The target is vitellogenesis-inhibiting hormone from isopods, a crustacean hormone that restrains yolk production. The site is a largely helical surface where aromatic and aliphatic side chains lie among polar ones, with an acidic loop residue alongside.

Target sequence: YNIPLGWGRRDMPGCLGVLGNRDLYDDVSRICSDCQNVFRDKNVESKCRSDCFSTSYFETCIMALDLAEKISDYKLHASILKE

Starting binder, a nanobody: DVQLVESGGGLVQPGGSLRLSCAASGRTSSIKVTGWFRQAPGKAREFVVAITDDGSTKDAVSLEGRFTISRDNAKNTVYLQINSLRPEDTAVYYCASNLVVMPNVLGHEKLYIYWGQGTLVTVSS

Here is the predicted structure of the unmutated complex.
């Protein structure tokens, strides 16, 4: 059967805003995937996703990817995803 | 929120020594890394040295150990000791910090989200 839409929520409790906001989730999720590729450490993506993208780890990933000018937008997206 | 203020810059002669201070205020207990960077006139900002909350340090290999970082947790202050000063050390020195430490890399300015305004060190006879 299909993988449930909410299967990723086991990794990010309190991220109920993903339902209905798939585009926002995809954007912030890509930040963490790209960050993992830059730092090449297995824990980077999970720490970046921690607490529904609300930690300084997410912010640091945004900076490391040269996306600082969009940081307010990404943080707003993360806040929408967090219940 | 972390605020950083550098001090201790000034004019020094070659061969001399100088100690810079970086005073932190705000969420100082959440700081996981503090680093020093410098920017010489007309050049890109470059990494000097950093210290993590567990006391580990990392310095730029090109500076050959002339730059030493230390921390006084009671004063929320990080120090940069500069020895055997040379004219090429002339720069604005910045302290920077973050509440997280990224793996395998301490020397990229993009990894620091809080920055001081800088303090000028001029090395000349």
């Amino acid at each position: 059967y299909n993988i449930p839409l909410g299967w990723g929520r086991r990794d990010m409790p309190g991220c109920l805003g993903v339902l209905g906001n798939r585009d926002l989730y995809d954007d912030v999720s890509r930040i963490c995937s790209d960050c993992q590729n830059v730092f090449r450490d297995k824990n980077v993506e999970s720490k970046c996703r921690s607490d529904c993208f609300s930690t300084s780890y997410f912010e640091t990933c945004i900076m490391a990817l040269d996306l600082a000018e969009k940081i307010s937008d990404y943080k707003l997206h993360a806040s929408i995803l967090k219940e | 929120d972390v605020q950083l203020v550098e001090s201790g810059g000034g004019l020094v002669q070659p061969g001399g020594s100088l100690r810079l201070s970086c005073a932190a205020s705000g969420r100082t207990s959440s700081i996981k890394v503090t680093g020093w960077f410098r920017q010489a006139p007309g050049k890109a900002r470059e990494f000097v040295v950093a210290i993590t909350d567990d006391g580990s340090t990392k310095d730029a290999v090109s500076l050959e150990g002339r730059f030493t970082i230390s921390r006084d947790n009671a004063k929320n202050t990080v120090y940069l000791q500069i020895n055997s000063l040379r004219p090429e050390d002339t720069a604005v020195y910045y302290c920077a910090s973050n509440l997280v430490v990224m793996p395998n890399v301490l020397g990229h300015e993009k990894l620091y989200i809080y920055w001081g305004q800088g303090t000028l060190v001029t090395v000349s006879s």

Every structure and every change in binding described here is computed, and nothing has been measured. Numbering runs sequentially along each chain rather than following an antibody scheme. Residues 98 to 113 belong to the binder's third complementarity-determining loop, CDR3, and all the lower numbers we mention are the target's.

At the start, CDR3 lies against the target's Phe39, Asp41, Val44, Ser56, Tyr57, Thr60 and Asp66. We compare each mutant with the parent sequence, the best design up to that point, which stays in place until a mutant beats it.

## Mutant 1: positions 99 and 100

We begin with Leu99Ile and Val100Trp, and computed binding goes down sharply. In the parent, Leu99 only grazes the target's Ser56, while Val100 rests against Ser56, Tyr57 and Thr60. The mutant has no reliable pose. Tryptophan may be too large for valine's place, though we cannot separate the two swaps.

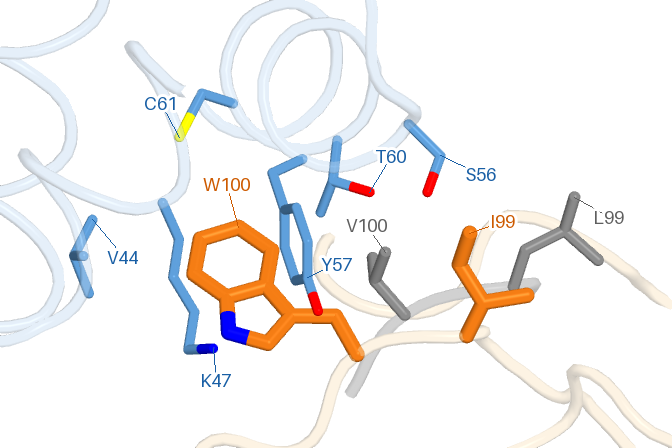
Val100Trp and Leu99Ile near the target's Ser56, Tyr57 and Thr60, with old side chains gray, new ones orange and target residues blue. Only one of the repeated predictions is pictured each time, with dashes for its possible hydrogen bonds; a bond that most other predictions lack is treated as absent in the text.

## Mutant 2: positions 98 and 110

With Asn98Asp and Lys110Asn, computed binding goes down. Asn98 donates or accepts a hydrogen bond at the target's Thr60, and Lys110 forms a salt bridge with Asp66. The swaps add a negative charge and remove a positive one, which may be unwelcome near an aspartate, but the new pose is too uncertain to tell.

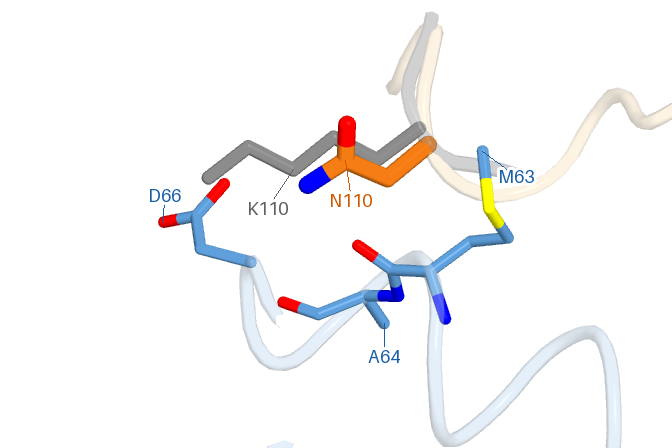
Lys110Asn, laid onto the parent's pose, beside the target's Met63, Ala64 and Asp66.

## Mutant 3: position 105

The single swap Val105Asn sends computed binding up by a large margin. Valine simply leans on the target's Phe39. Asparagine keeps that contact and adds a hydrogen bond to the Phe39 backbone.

The surrounding loop adjusts too. The Val101 backbone now hydrogen-bonds to Tyr57, His108 meets Phe39, and Met102 trades Thr60 for Val44, while Pro103 leaves Asp41 and Val44. The gain probably reflects both the new bond and this reseating. This mutant becomes the parent sequence.

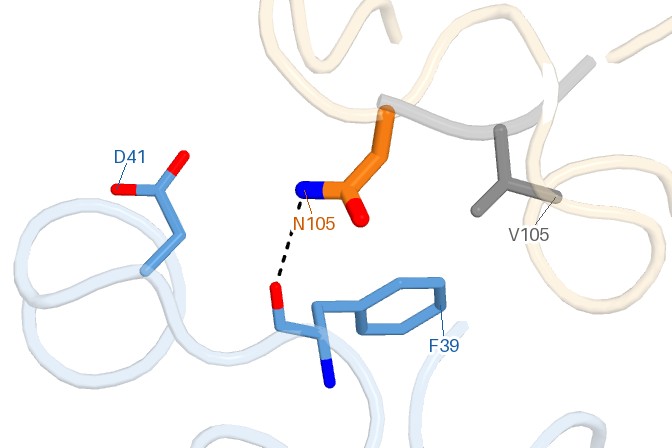
Val105Asn with the target's Phe39 and Asp41.

## Mutant 4: positions 100 and 111

Val100Tyr comes with Leu111Gln, and computed binding drops steeply. Val100 sits on the target's Ser56, Tyr57 and Thr60, whereas Leu111 only brushes Phe39 and Thr60. No convincing pose emerges. A large ring at 100 is again a suspect, although the polar glutamine may contribute.

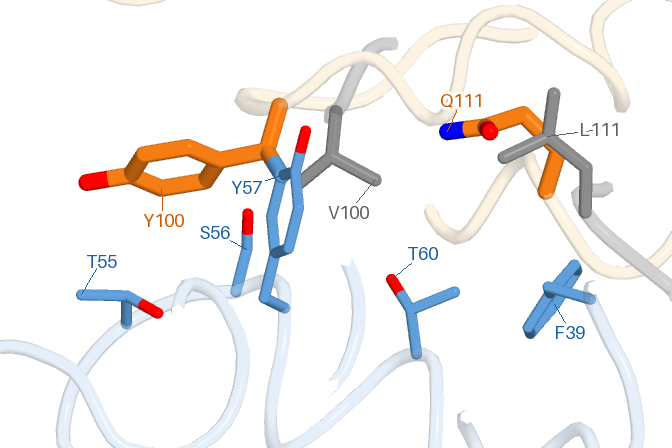
Val100Tyr and Leu111Gln near the target's Phe39, Ser56, Tyr57 and Thr60.

## Mutant 5: positions 102, 104 and 105

Met102Trp, Asn104Gly and Asn105Val together bring computed binding down. Tryptophan keeps methionine's contacts with the target's Phe39, Val44 and Tyr57, extends to Asn43, Lys47, Thr60 and Cys61, and hydrogen-bonds to the Asn43 backbone. Val105 touches Phe39 and Asp41 but cannot make asparagine's hydrogen bond. Position 104 stays at the fringe of Asp41. The lost bond or glycine's flexibility may outweigh the broader packing.

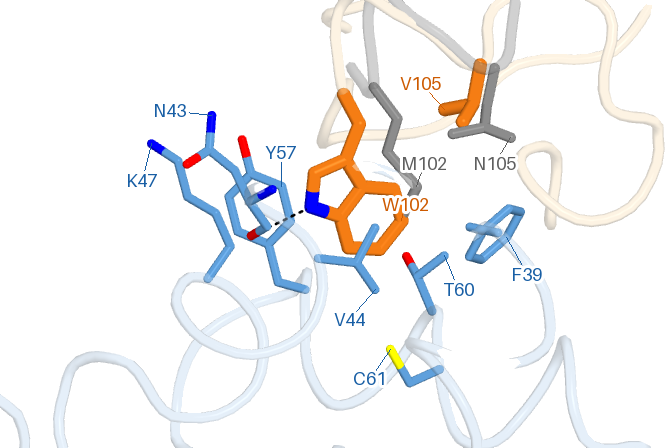
Met102Trp and Asn105Val among the target's Phe39, Asn43, Val44, Lys47 and Tyr57.

## Mutant 6: positions 100 and 110

Next come Val100Ala and Lys110Leu, and computed binding goes down a long way. Alanine retains the target's Ser56 and Tyr57 but falls short of Thr60. Leucine retains Phe39 and Ala64 but gives up Val38 and the salt bridge to Asp66. Both swaps remove contacts, so either could contribute.

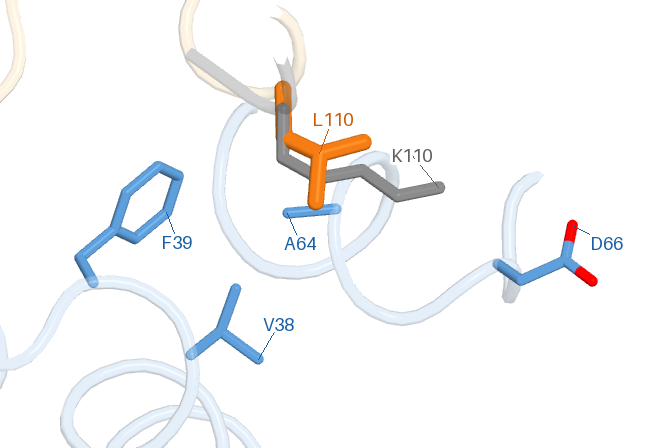
Lys110Leu with the target's Val38, Phe39, Ala64 and Asp66.

## Mutant 7: positions 102 and 104

Pairing Met102Trp with Asn104Gly lowers computed binding greatly. In the parent, Met102 lies against the target's Phe39, Val44 and Tyr57, and Asn104 hardly reaches Asp41. Here the binder cannot be placed with confidence. The only difference from mutant 5 is that Asn105 remains, so this pair seems better tolerated beside Val105.

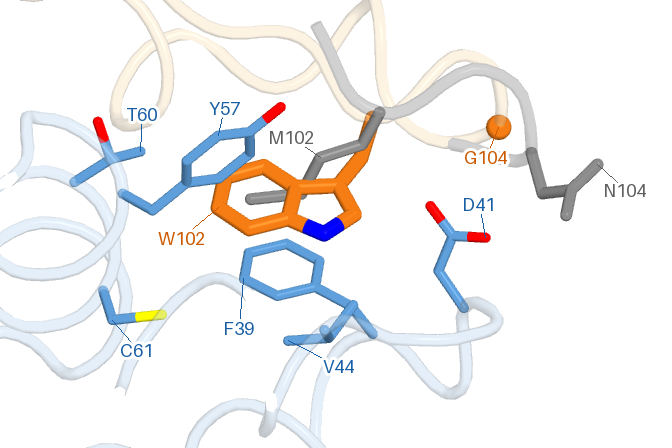
Met102Trp and Asn104Gly near the target's Phe39, Asp41, Val44 and Tyr57.

## Mutant 8: position 98

Asn98Tyr, on its own, takes computed binding far down. The hydrogen bond to the target's Thr60 disappears, and tyrosine finds no lasting contact in return. Elsewhere, Asn104 and Asn105 gain hydrogen bonds to Asp41 while Lys110 leaves Phe39. Those gains do not compensate, suggesting that the small amide at 98 helps position the loop.

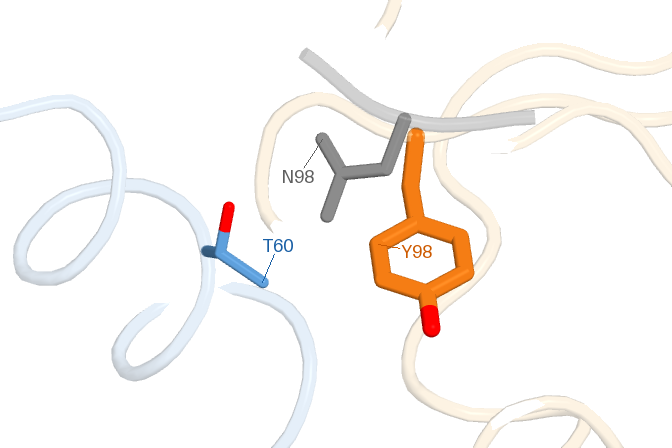
Asn98Tyr beside the target's Thr60.

## Mutant 9: positions 111 and 113

For Leu111Val with Ile113Asn, computed binding falls heavily. Val111 now packs against the target's Phe39, and Asn113 keeps isoleucine's contact with Met63 while adding a hydrogen bond to Thr60. Met102 also gains Thr60, and Asn104 bonds to Asp41. These contacts do not explain the loss. One possibility is the cost of stripping water from an amide beside methionine.

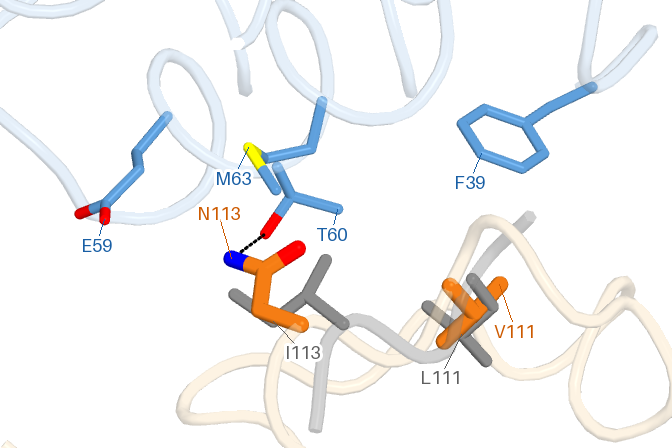
Ile113Asn and Leu111Val with the target's Phe39, Thr60 and Met63.

## Mutant 10: position 100

Now Val100Ala stands alone, and computed binding goes down. The shorter side chain still touches the target's Ser56 and Tyr57 but loses Thr60, a likely cause, and a new Asn104 hydrogen bond to Asp41 does not make up for it. The drop is milder than in mutant 6, implying that Lys110Leu adds to the damage there.

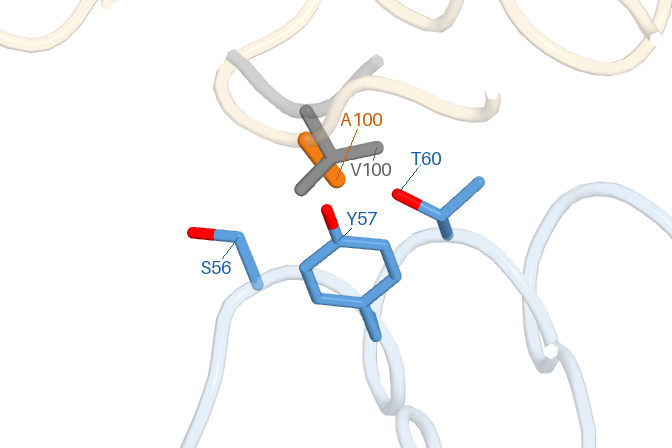
Val100Ala against the target's Ser56, Tyr57 and Thr60.

## Mutant 11: positions 105 and 108

Asn105Gln and His108Tyr push computed binding down sharply. In the parent, both residues lie against the target's Phe39, with Asn105 hydrogen-bonded to its backbone and His108 to that of Val38. Such bonds demand precise reach, which longer side chains may upset. With no dependable pose, that remains an inference.

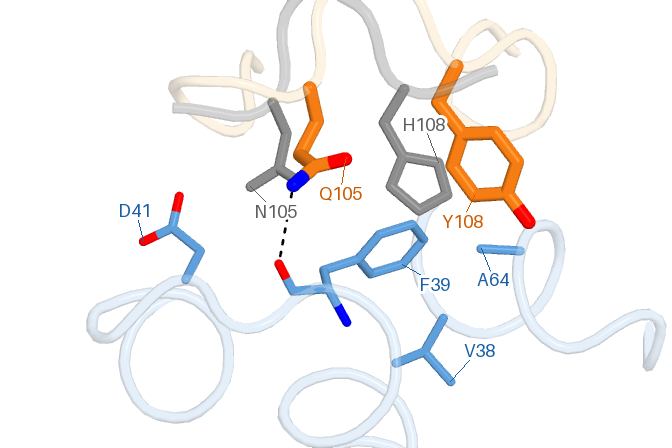
Asn105Gln and His108Tyr near the target's Val38, Phe39 and Asp41.

## Mutant 12: positions 98, 100 and 105

Combining Asn98Ser, Val100Phe and Asn105Ser, we see computed binding go far down. The serines shorten the side chains that hydrogen-bond to the target's Thr60 and the Phe39 backbone, while phenylalanine puts a ring where valine meets Ser56, Tyr57 and Thr60. The pose is unresolved, and no swap can be singled out.

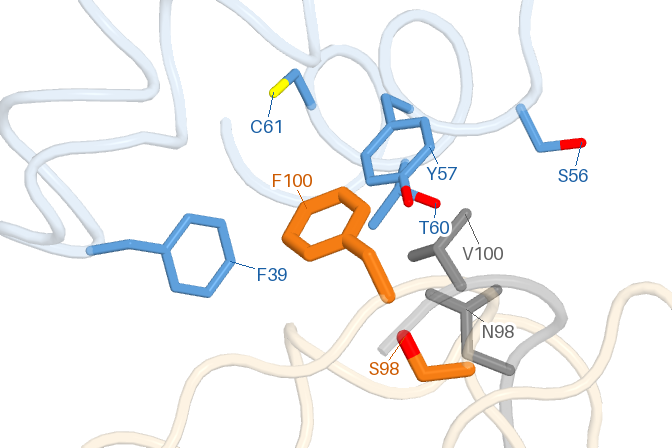
Val100Phe and Asn98Ser near the target's Ser56, Tyr57 and Thr60.

## Mutant 13: position 104

With Asn104Gly alone, computed binding goes down steeply. Asparagine scarcely touches the target's Asp41 and glycine makes no stable contact, so the telling changes lie elsewhere. Val100 loses Thr60, Val101 loses its backbone bond to Tyr57, and Met102 shifts from Val44 to Thr60, while Pro103 picks up Phe39 and Asp41. Glycine's backbone freedom plausibly unsettles the loop, and may also burden mutants 5 and 7.

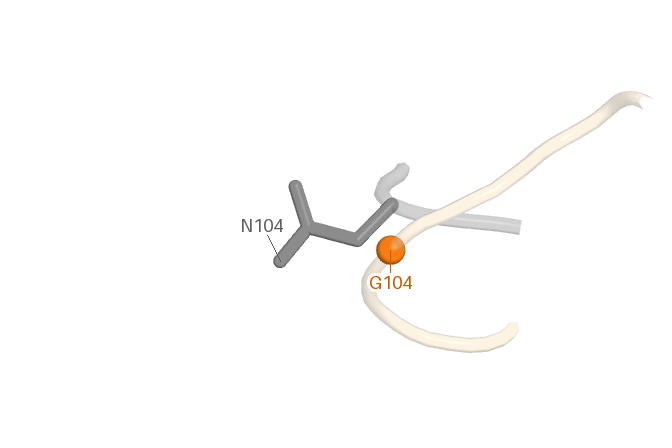
Asn104Gly, with the parent laid onto the new pose and no target residue close enough to draw.

## Mutant 14: positions 98, 105 and 110

Under Asn98Gly, Asn105Ser and Lys110Phe, computed binding suffers a large fall. The swaps remove the amides that bond to the target's Thr60 and Phe39 backbone, along with the charge that pairs with Asp66. Disturbing so many polar anchors may be too much, though there is no trustworthy pose to inspect.

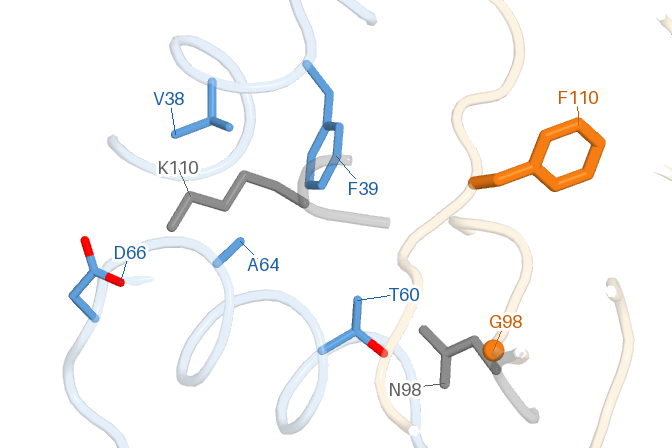
Lys110Phe and Asn98Gly, laid onto the parent's pose, near the target's Phe39, Thr60, Ala64 and Asp66.

## Mutant 15: positions 110 and 113

Lys110Leu joins Ile113Val, and computed binding goes up. As in mutant 6, leucine keeps the target's Phe39 and Ala64 while surrendering Val38 and the Asp66 salt bridge. Val113 holds on to Met63 and also meets Thr60. Compact hydrophobic packing may replace the charge pair here. Since Leu110 appears costly beside Ala100 and Ile113, the credit goes to the combination. We carry both swaps into the new parent sequence.

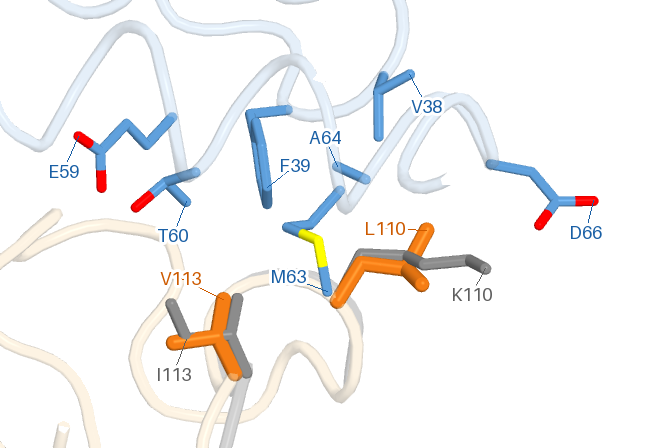
Lys110Leu and Ile113Val with the target's Phe39, Thr60, Met63, Ala64 and Asp66.

## Mutant 16: positions 99, 105 and 111

After Leu99Ile, Asn105Tyr and Leu111Lys, computed binding is far lower. Both leucines have only glancing contacts, at the target's Ser56 and at Phe39 and Thr60, whereas Asn105 bonds to the Phe39 backbone. A bulky ring at 105 or a charge near Phe39 could be responsible, but the binder has no well-defined placement.

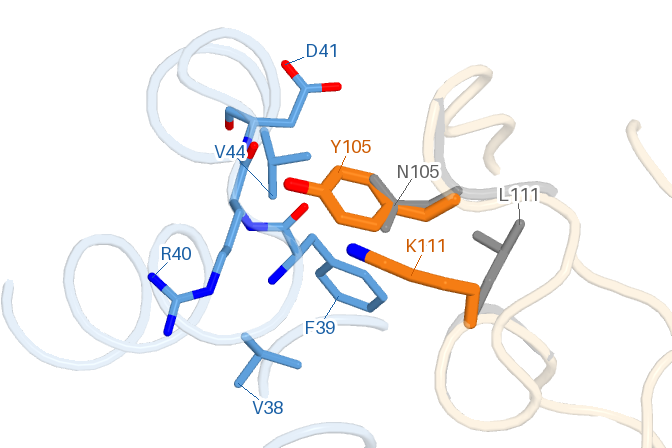
Leu111Lys and Asn105Tyr, laid onto the parent's pose, near the target's Val38, Phe39 and Asp41.

## Mutant 17: positions 102 and 104

On this parent, Met102Trp with Asn104Gly moves computed binding down. Tryptophan adds the target's Asp41 and Lys47 to methionine's Phe39, Val44 and Tyr57, but lacks the Asn43 backbone bond seen in mutant 5. Gly104 just skims Arg40 and Asp41. Given mutant 13, glycine is a likely liability.

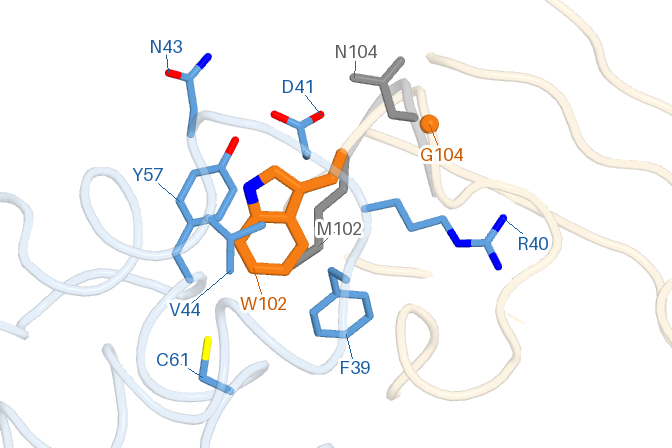
Met102Trp and Asn104Gly with the target's Phe39, Asp41, Val44 and Tyr57.

## Mutant 18: position 100

We return to Val100Ala alone, now alongside Leu110 and Val113, and computed binding goes down. Once again alanine keeps the target's Ser56 and Tyr57 and loses Thr60. With its neighbors unchanged, the smaller residue probably leaves that space unfilled.

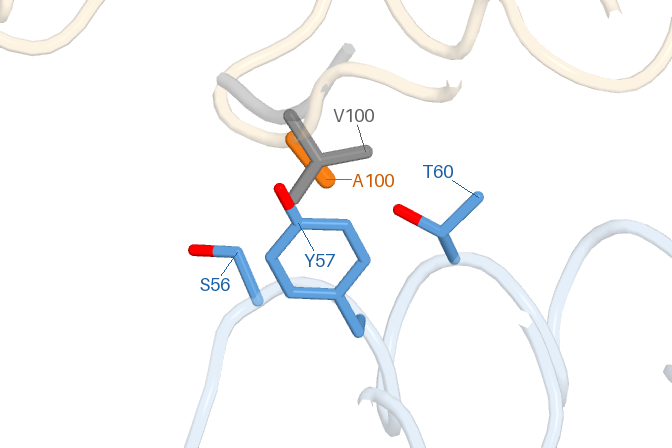
Val100Ala beside the target's Ser56, Tyr57 and Thr60.

## Mutant 19: positions 100, 102 and 105

Val100Ala, Met102Trp and Asn105Val together send computed binding up. Ala100 lets go of the target's Thr60, but Trp102 covers it, spreading beyond Phe39, Val44 and Tyr57 to Asn43, Lys47 and Cys61 as well, and bonding to the Asn43 backbone. Val105 stays on Phe39 without asparagine's hydrogen bond.

Alanine may make room for tryptophan, whose bonded arrangement appears only alongside Val105. Unlike mutant 5, this design also keeps Asn104 and has Leu110 and Val113, so no single swap earns the credit. All three are kept.

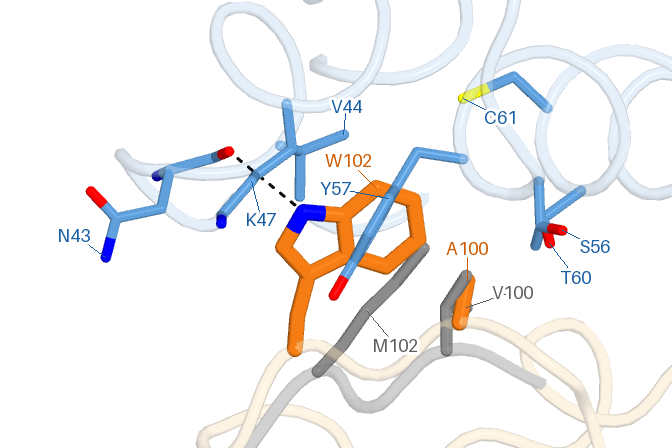
Met102Trp and Val100Ala among the target's Asn43, Val44, Lys47, Tyr57 and Thr60.

## What this target wants

Mutant 19 is the best design overall, with a confidently modelled interface and computed binding far above the start. Its net swaps are Val100Ala, Met102Trp, Lys110Leu and Ile113Val, with position 105 back at valine.

Final sequence: DVQLVESGGGLVQPGGSLRLSCAASGRTSSIKVTGWFRQAPGKAREFVVAITDDGSTKDAVSLEGRFTISRDNAKNTVYLQINSLRPEDTAVYYCASNLAVWPNVLGHELLYVYWGQGTLVTVSS

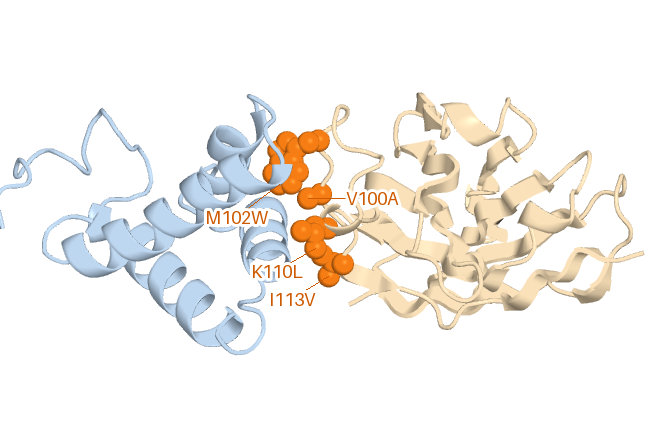
The whole final complex, target pale blue and binder pale orange, with side chains that differ from the start as orange spheres.

The predictions favor a CDR3 that covers the target's Phe39 and Tyr57 with hydrophobic side chains, secured by well-placed hydrogen bonds. At the center, they favor Trp102 reaching the Asn43 backbone, accompanied by Ala100 and Val105. With methionine at 102, they prefer Val100 and Asn105 instead.

Around that center, the favored design has Asn98 bonded to Thr60, the Val101 backbone to Tyr57, and Asn104 to Asp41. His108 lies on Phe39, Leu110 on Phe39 and Ala64, and Val113 on Met63, with no salt bridge to Asp66 required.

The predictions disfavor tyrosine at 98 and glycine at 104. Aromatic rings at 100, longer side chains at 105 and polar residues at 111 or 113 also look unpromising, although each appears only with other swaps. Above all, they favor choosing neighboring residues together, because a swap that lowers computed binding alone can belong to a combination that raises it.